The target is spermidine N(1)-acetyltransferase from Vibrio, possibly one domain of it.

Target sequence: MIIGKRIKLEELNADMVSDTYVAWLNDPKVNKYLESRYVSHTMETCKDFVQSVQDDENSVMFAIFELESGTHIGNVKLAEINRRYKRAEIGILIGDQNVWGRGYAREAIQLLEEYAKSQLSLRRITAGCYDCNERSVSLFESMGYKREGVFVEHFIFEGRYVDSIRMGKLI

Starting binder sequence: MSADEFFRALLREARRMYREMKSYEEFKRAAERKLREASGGNSETYREYRKIKEKALIIFLLLWASAA

The predicted pose of the binder on its target:
């Protein structure tokens, strides 16, 4: 358990998958920039995914809880953990729209960076964003991530091809 | 191969292909190939394992760009 100023991170398990959690993945306002928006999600498929992450030694995923309310508001993960080159990829979703714009995504990323460095001895974190996901690109840039490359027209968004912006940070 | 072994093999392939930045369509084709191999021409096994393949396809989509 990782305790921050306004949030805490707890390792995600299948029992934390609620109807609210499933609703995040099916809500077009929340899943707008996720590849998973193309399918309908169920309690069963969400629990299957969480279990698959728990079983993957090169991933760790945390539930984000708001401390004041105790509410599960989103998830943050490290994926593709590479212990030889000491790097991983970060991903985040703030599913609870009521808390958007309060800096919770920034705090969650910061806590996970500290965990990655102190507990996993990682030195480099990467992230990928659709080019049109300006909020996420700006968030990562403001936290010291640098644009390192572009996967040209890697995805389709709203009927057009969009780039994947590849970003990285030495922590 | 058992259902559990098939599912684990698909998940290993999904993560490998994600790491190599392969498309959803590329993974979908690879998963179908593994399904046919694992079923060995048995239609009951094919139908059972097809459901497992569909779960792996959803998991592949959830690997991309987010902590979902």
């Amino acid at each position: 358990m990782i305790i921050g100023k306004r949030i805490k991170l707890e390792e995600l398990n299948a029992d934390m998958v609620s109807d609210t959690y499933v609703a995040w993945l099916n809500d077009p306002k929340v899943n707008k920039y996720l590849e998973s928006r193309y399918v309908s999600h169920t309690m069963e498929t969400c629990k299957d995914f969480v279990q698959s992450v728990q079983d993957d030694e090169n991933s760790v995923m945390f539930a984000i809880f708001e401390l004041e309310s105790g509410t599960h508001i989103g998830n943050v993960k490290l994926a593709e953990i590479n212990r030889r080159y000491k790097r991983a990829e970060i991903g985040i979703l703030i599913g609870d729209q009521n808390v958007w714009g309060r800096g919770y995504a920034r705090e969650a990323i910061q806590l996970l960076e500290e965990y990655a460095k102190s507990q996993l001895s990682l030195r480099r974190i990467t992230a990928g964003c659709y080019d049109c996901n300006e909020r996420s690109v700006s968030l990562f840039e403001s936290m010291g991530y640098k644009r390192e490359g572009v996967f040209v027209e890697h995805f389709i968004f709203e009927g057009r091809y969009v780039d994947s912006i590849r970003m990285g940070k030495l922590i | 191969m058992s259902a559990d072994e098939f599912f684990r093999a698909l998940l290993r392939e999904a993560r490998r292909m994600y790491r190599e930045m392969k498309s959803y369509e590329e993974f979908k084709r690879a998963a179908e190939r593994k399904l046919r191999e694992a079923s060995g021409g048995n239609s009951e096994t094919y139908r059972e394992y097809r459901k497992i393949k569909e779960k792996a396809l959803i998991i592949f989509l959830l690997l991309w760009a987010s902590a979902a």

Nothing here has been measured: the structures are computed, and so are the outcomes, which rest on how a model scores each predicted interface.

What happens when Ala65, in the loop just after the binder's helix 3, becomes aspartate? The edit is Ala65Asp, and the old alanine makes no steady contact with the target.

Predicted binding is improved, and Asp65 joins the template. The new side chain packs against the target's Leu34 and Glu35 and hydrogen-bonds to Ser36 and to the backbone of Glu35 and Ser36. A likely reason is polarity: a carboxylate can hydrogen-bond where alanine's methyl group cannot.

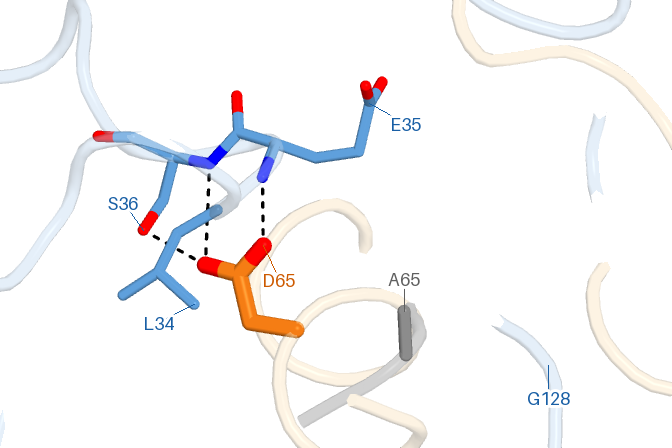
Close-up of Ala65Asp, with the old side chain gray, the new one orange and the target's Leu34, Glu35, Ser36 and Gly128 blue. The close-ups each come from a single predicted structure, whose polar contacts are dashed; only those that persist from model to model count as bonds in the text.

Can the same end of the binder take more bulk? This round pairs Leu63Tyr, late in helix 3, with Ala67Leu in the loop that follows. Leu63 only grazes the target's Phe49 and Lys77, while Ala67 lies lightly against a group that includes Glu89, Ile90 and Gly128.

The pair scores below the template, so neither edit is kept. Tyr63 does pack on Phe49, and Leu67 gains a backbone-to-backbone hydrogen bond with Cys129, but the binder's Arg15 loses its hydrogen bond to Ser52. The contacts do not settle which edit is responsible.

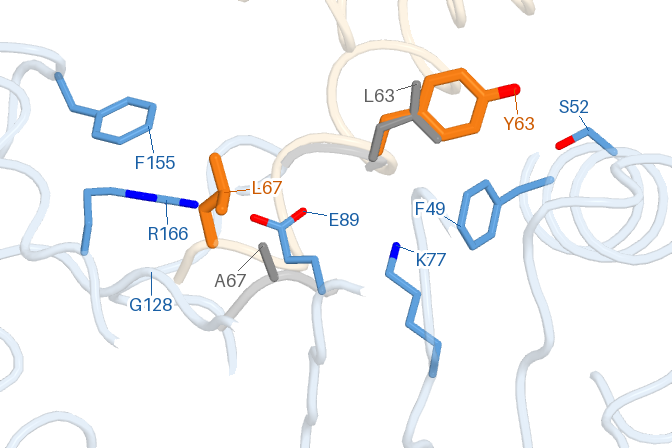
Close-up of Leu63Tyr and Ala67Leu, with the target's Phe49, Ser52, Lys77, Glu89, Gly128, Phe155 and Arg166.

Does Arg19 need its charge? It sits in helix 1, packing on the target's Glu80 and forming a salt bridge with it. The edit is Arg19Gln, which keeps a polar side chain but makes it neutral.

Predicted binding is reduced, and the template keeps Arg19. Gln19 still packs on Glu80 and hydrogen-bonds to it, so the contact survives in a different form. What goes missing is the charge pairing, which probably matters beside an acidic residue.

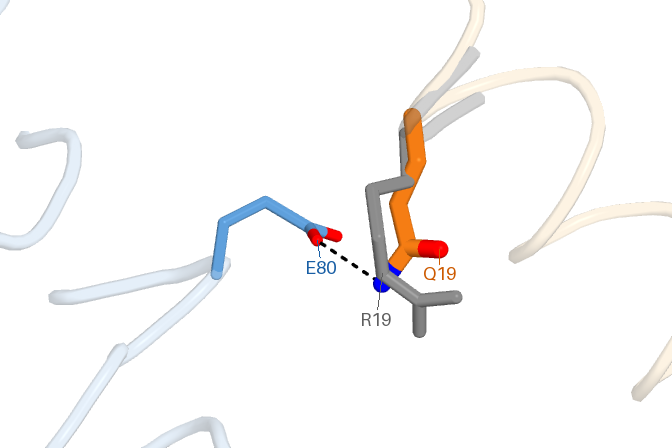
Close-up of Arg19Gln beside the target's Glu80.

What if two aromatic residues are exchanged at once? Tyr18Arg changes helix 1, where the tyrosine packs on the target's Glu80 and Glu89 and hydrogen-bonds to Glu89. Trp64Leu changes the end of helix 3, where the tryptophan packs on Glu35, His154 and Phe155.

The double edit scores above the template, and both changes are carried forward. Arg18 now forms a salt bridge with Glu89, while Leu64 keeps only the contact with Glu35. Nearby, the binder's Ser66 gains a hydrogen bond to the backbone of Gly128. Placing a positive charge by an acidic residue plausibly helps, though the round cannot separate that from the loss of the tryptophan.

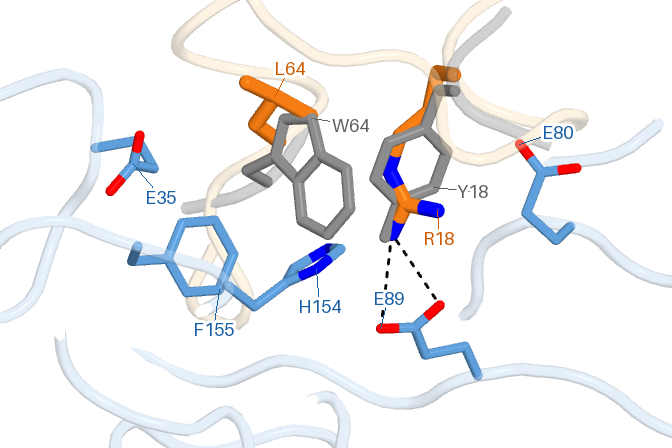
Close-up of Tyr18Arg and Trp64Leu, with the target's Glu35, Glu80, Glu89, His154 and Phe155.

How does the template respond when helix 1 gives up two arginines? Arg8His alters a residue that comes only loosely near the target's Asp55. Arg18Glu reverses the charge of the residue now bridged to Glu89.

Predicted binding is reduced, and both arginines stay. His8 has no steady contact, and Glu18 lies close to Glu80, a residue of the same charge. Repulsion there is a reasonable suspicion, but Arg8His came along too, so the blame remains shared.

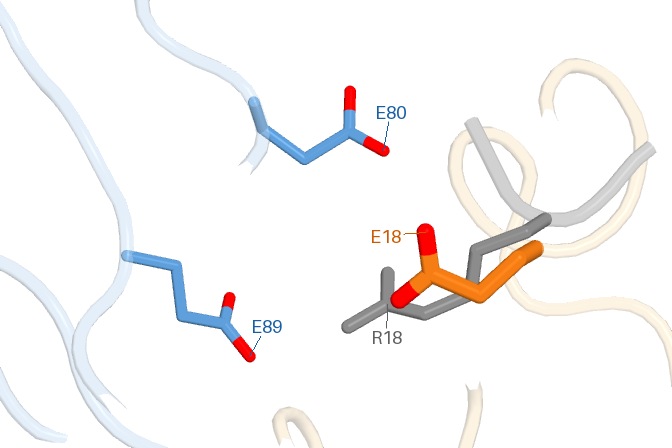
Close-up of Arg18Glu, with the target's Glu80 and Glu89.

Would a neutral residue at 18 fare differently? Here Arg18Asn arrives together with Ile59Val in helix 3. Arg18 holds its salt bridge with Glu89, and Ile59 packs on the target's Asp48 and Phe49.

Predicted binding is sharply reduced, so the template is unchanged. Asn18 only brushes Glu80, and Val59 keeps Phe49 but not Asp48. Elsewhere, the binder's Arg15 loses its salt bridge with Asp56. Losing charge at 18 and bulk at 59 may both contribute; the round does not tell them apart.

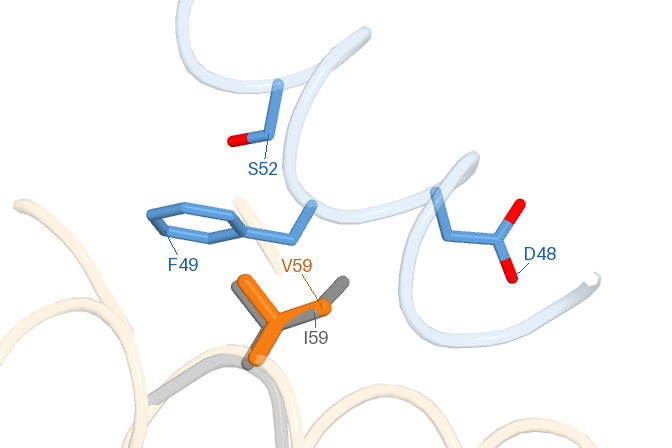
Close-up of Ile59Val, with the target's Asp48, Phe49 and Ser52.

What becomes of the interface when a charged residue turns greasy and a greasy one turns polar? Arg15Leu is in helix 1, where the arginine hydrogen-bonds to Ser52, side chain and backbone, and both packs on and salt-bridges Asp56. Ile58Thr is in helix 3, where the isoleucine packs on Val39 and Thr45.

This version scores below the template and is dropped. Leu15 still packs on Asp56 but has no charge or hydrogen bond to offer, and Thr58 makes only light contact with Val39, His41 and Thr45. Each side chain seems a poorer chemical match for its surroundings, though their shares of the loss are unknown.

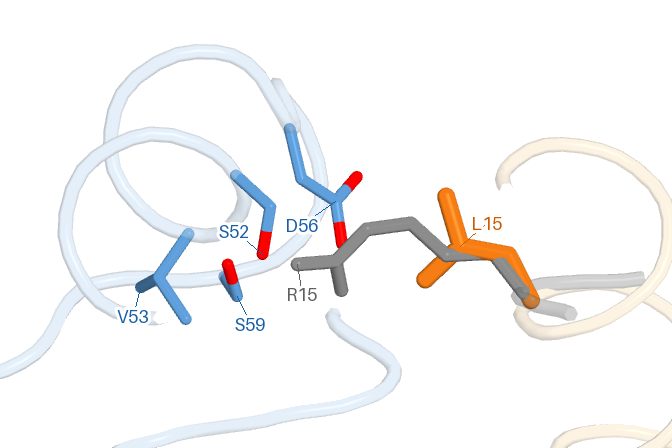
Close-up of Arg15Leu, with the target's Ser52, Val53, Asp56 and Ser59.

Can the binder's last two residues carry polar groups? The edits are Ala67Ser and Ala68Asn, both in the closing loop. Ala67 packs on the target's Ile92 and Leu93; Ala68 sits lightly near Met61, Asn75 and Leu93.

Predicted binding is unchanged, and the template keeps its alanines. Ser67 makes only faint contacts, whereas Asn68 packs on Tyr130 and hydrogen-bonds to the backbone of Tyr33. New polar contacts may simply be offsetting the lost greasy ones.

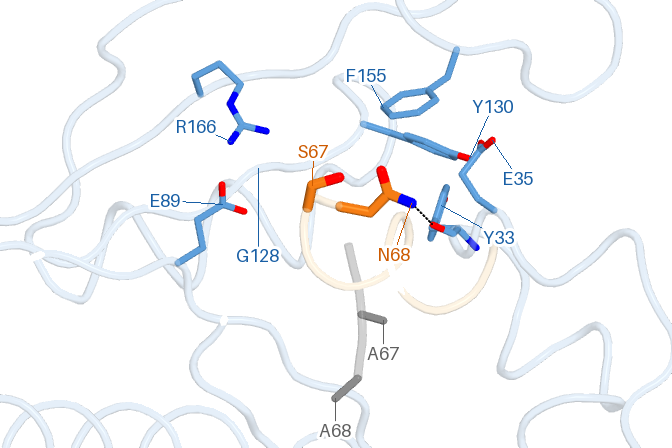
Close-up of Ala67Ser and Ala68Asn, with the old binder laid onto the new pose and the target's Tyr33, Glu35, Glu89, Gly128, Tyr130, Phe155 and Arg166.

Is there room for another positive charge near Glu89? Met21Arg tests the loop after helix 1, where the methionine packs on the target's Phe151. It comes with Leu63Ile in helix 3, at a position that barely meets Phe49 and Lys77.

Predicted binding is improved, and Arg21 and Ile63 enter the template. Arg21 keeps the packing on Phe151 and adds a salt bridge with Glu89, despite lying close to the like-charged Arg166. Ile63 touches the same residues as before, just as lightly. The new charge pair is the likelier source of the gain, but the two edits were never separated.

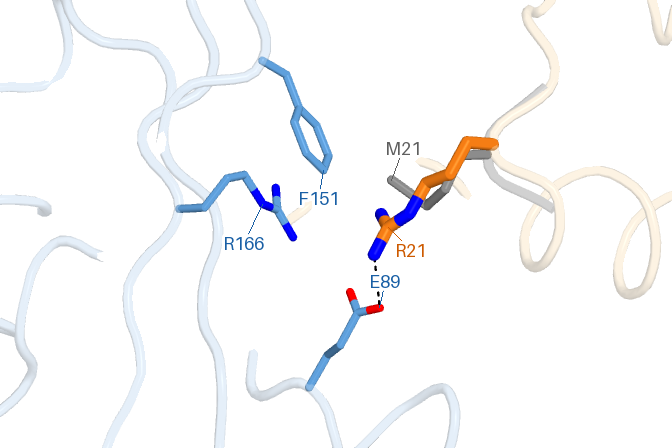
Close-up of Met21Arg, with the target's Glu89, Phe151 and Arg166.

Will a gentler change at 19 pass, if 61 turns polar at the same time? Arg19Lys keeps the positive charge in helix 1, where the arginine packs on Glu80. Leu61Gln replaces a helix 3 leucine that packs on the target's Glu35, Ser36 and Val39.

The pair scores below the template, and neither edit stays. Lys19 hardly reaches Glu80, and Gln61 keeps Ser36 and Val39 but gives up Glu35. A polar side chain is probably less at home against Val39, yet the lysine may share the blame.

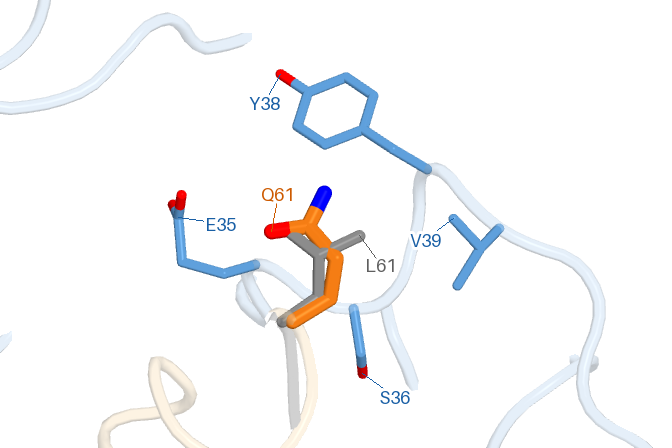
Close-up of Leu61Gln, with the target's Glu35, Ser36, Tyr38 and Val39.

Is any positive charge good enough at 15? Arg15Lys is tried alone. In the template, Arg15 hydrogen-bonds to Ser52, packs on Asp56 and forms a salt bridge with it.

Predicted binding is reduced, so the arginine remains. Lys15 packs on Asp56 and hydrogen-bonds to the backbone of Ser52, but the salt bridge is gone. Arginine can offer more hydrogen bonds than lysine, which may be why equal charge does not make an equal substitute.

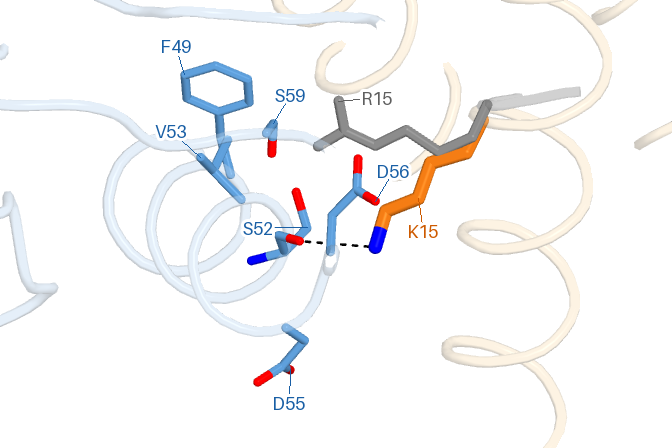
Close-up of Arg15Lys, with the target's Phe49, Ser52, Val53, Asp55, Asp56 and Ser59.

And if the side chain at 15 is all but removed? Arg15Ala takes away those same contacts with Ser52 and Asp56. Alongside it, Asp65Ser alters the loop residue that packs on Leu34 and Glu35 and hydrogen-bonds around Ser36.

Predicted binding falls sharply, and the template stands. Ala15 has no steady contact left. Ser65 retains its hydrogen bonds to Ser36 and to the backbone of Glu35 and Ser36, losing only the packing on Glu35. The larger visible loss is therefore at 15, though the edits were made together.

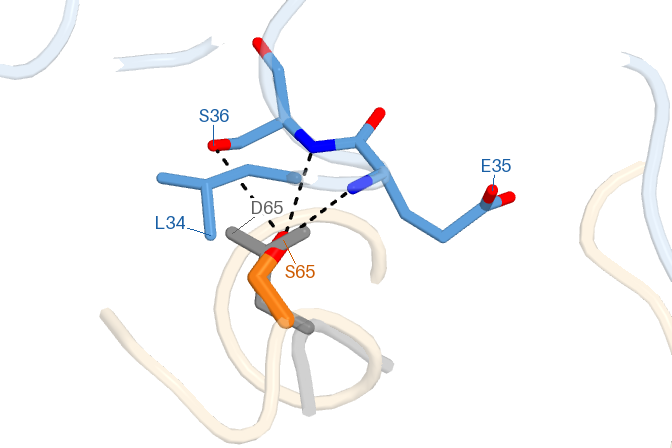
Close-up of Asp65Ser, with the target's Leu34, Glu35 and Ser36.

What does Arg18Glu do on its own? In the current template, Arg18 packs on Glu80 and forms salt bridges with both Glu80 and Glu89.

On its own, this edit scores far below the template and is rejected. Glu18 still packs on Glu80, but now as a like charge, and both salt bridges vanish. With no second edit to confuse matters, charge repulsion is a sound inference.

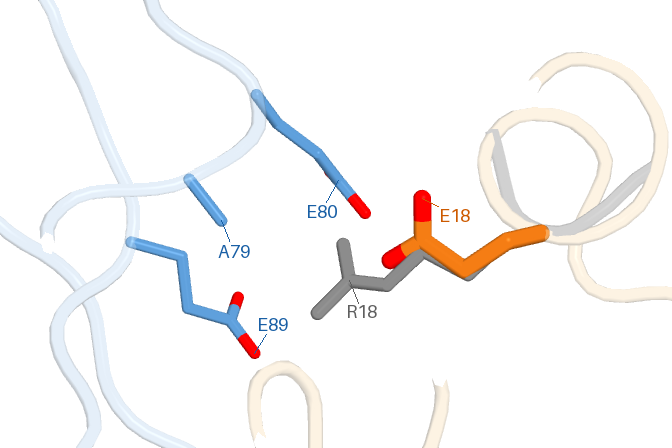
Close-up of Arg18Glu, with the target's Ala79, Glu80 and Glu89.

How much does the greasy face of helix 3 matter? Leu62Val trims a leucine that packs on the target's Leu25, Ser36, His41 and Phe49. Leu64Lys puts a charge where a leucine packs on Glu35.

Predicted binding is sharply reduced, and both leucines are retained. Val62 holds on to Phe49 alone, and Lys64 scarcely touches Glu35 despite its opposite charge. The smaller side chain at 62 probably fills less of the greasy contact, but the lysine's part cannot be excluded.

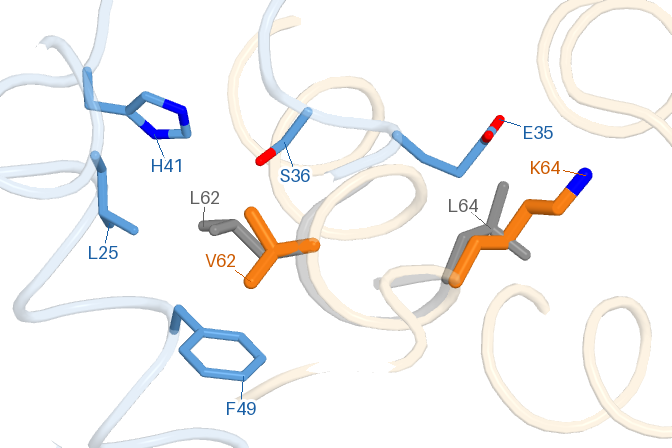
Close-up of Leu62Val and Leu64Lys, with the target's Leu25, Glu35, Ser36, His41 and Phe49.

If position 18 wants a positive charge, must it be arginine? Arg18Lys asks this directly, starting from the residue that packs on Glu80 and bridges Glu80 and Glu89.

Predicted binding is unchanged, and the template keeps Arg18. Lys18 makes the same packing contact and both salt bridges, so positive charge appears to be the main requirement here.

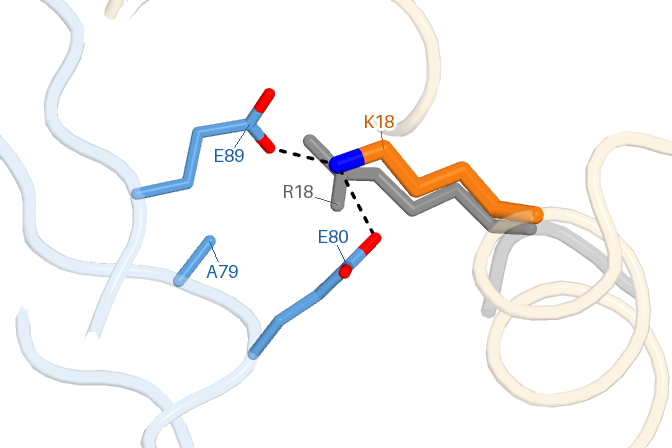
Close-up of Arg18Lys, with the target's Ala79, Glu80 and Glu89.

Does a residue that never meets the target matter? Ile52Val trims a helix 3 side chain with no steady target contact.

Predicted binding is again unchanged, and the template stays as it is. Val52 makes no target contact either. The two side chains are similar in size and greasiness, so the small difference is probably absorbed.

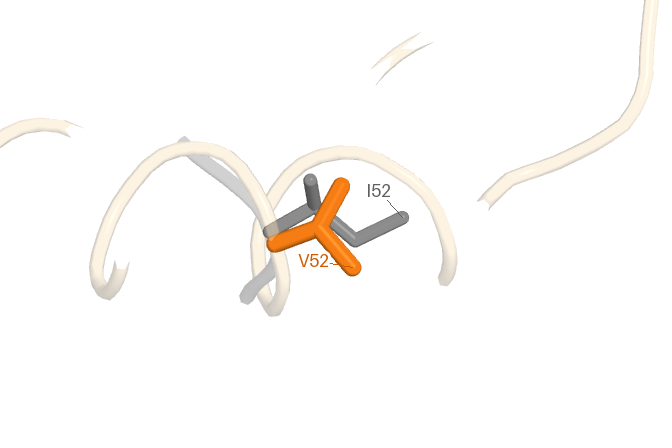
Close-up of Ile52Val, with no target residue near enough to be drawn.

Finally, what if Arg15Lys returns together with Leu61Ser? Arg15 has its usual contacts with Ser52 and Asp56, and Leu61 packs on Glu35, Ser36 and Val39.

Predicted binding is sharply reduced, and neither edit is adopted. This time Lys15 keeps the salt bridge with Asp56 but not the hydrogen bond to Ser52, while Ser61 packs only on Ser36. A small polar residue likely covers Val39 poorly, adding to the cost already seen for Lys15 alone.

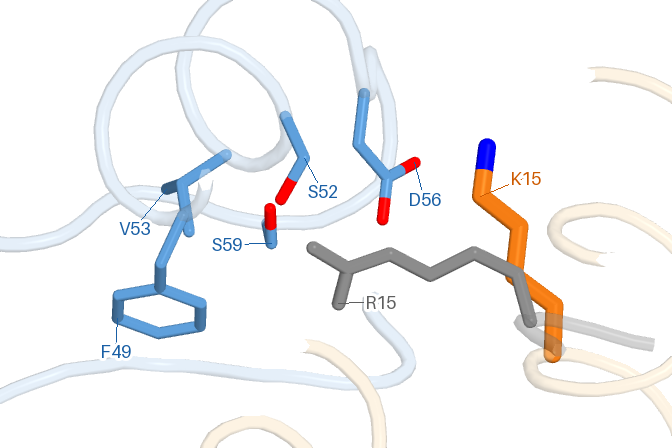
Close-up of Arg15Lys, with the target's Phe49, Ser52, Val53, Asp56 and Ser59.

The overall best is therefore the template set by Met21Arg and Leu63Ile, which also carries Ala65Asp, Tyr18Arg and Trp64Leu. Its predicted binding is far above that of the starting design.

Final binder sequence: MSADEFFRALLREARRMRRERKSYEEFKRAAERKLREASGGNSETYREYRKIKEKALIIFLLILDSAA

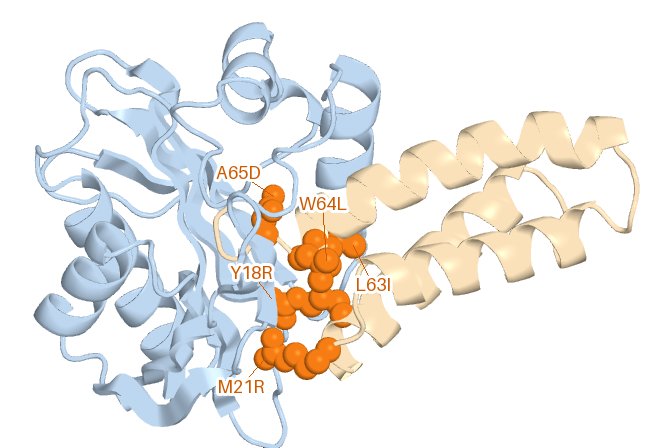
The whole final complex, with the target pale blue, the binder pale orange and the side chains that differ from the start shown as orange spheres.

What, then, does this target want from a binder? The predictions favor positive charge along helix 1, facing the target's acidic residues. Position 18 accepts arginine or lysine beside Glu80 and Glu89, but not glutamate. Position 15 is stricter: arginine is favored near Ser52 and Asp56, and even lysine costs something. Arginine also suits 19, where neutral glutamine does worse, and probably 21, although that gain came with a second edit.

On helix 3, the predictions favor greasy side chains at 58, 59, 61 and 62, against a surface that includes Val39 and Phe49. Smaller or polar replacements there always accompanied a poorer result, but never as lone edits, so that lesson is less certain. Leucine serves at 64, with the same caution. Just beyond the helix, aspartate at 65 is favored over alanine for its hydrogen bonds around Ser36. The last two positions tolerate small polar residues without evident gain. Above all, the predictions advise against placing negative charge near Glu80 and Glu89, or giving up the arginine that meets Asp56.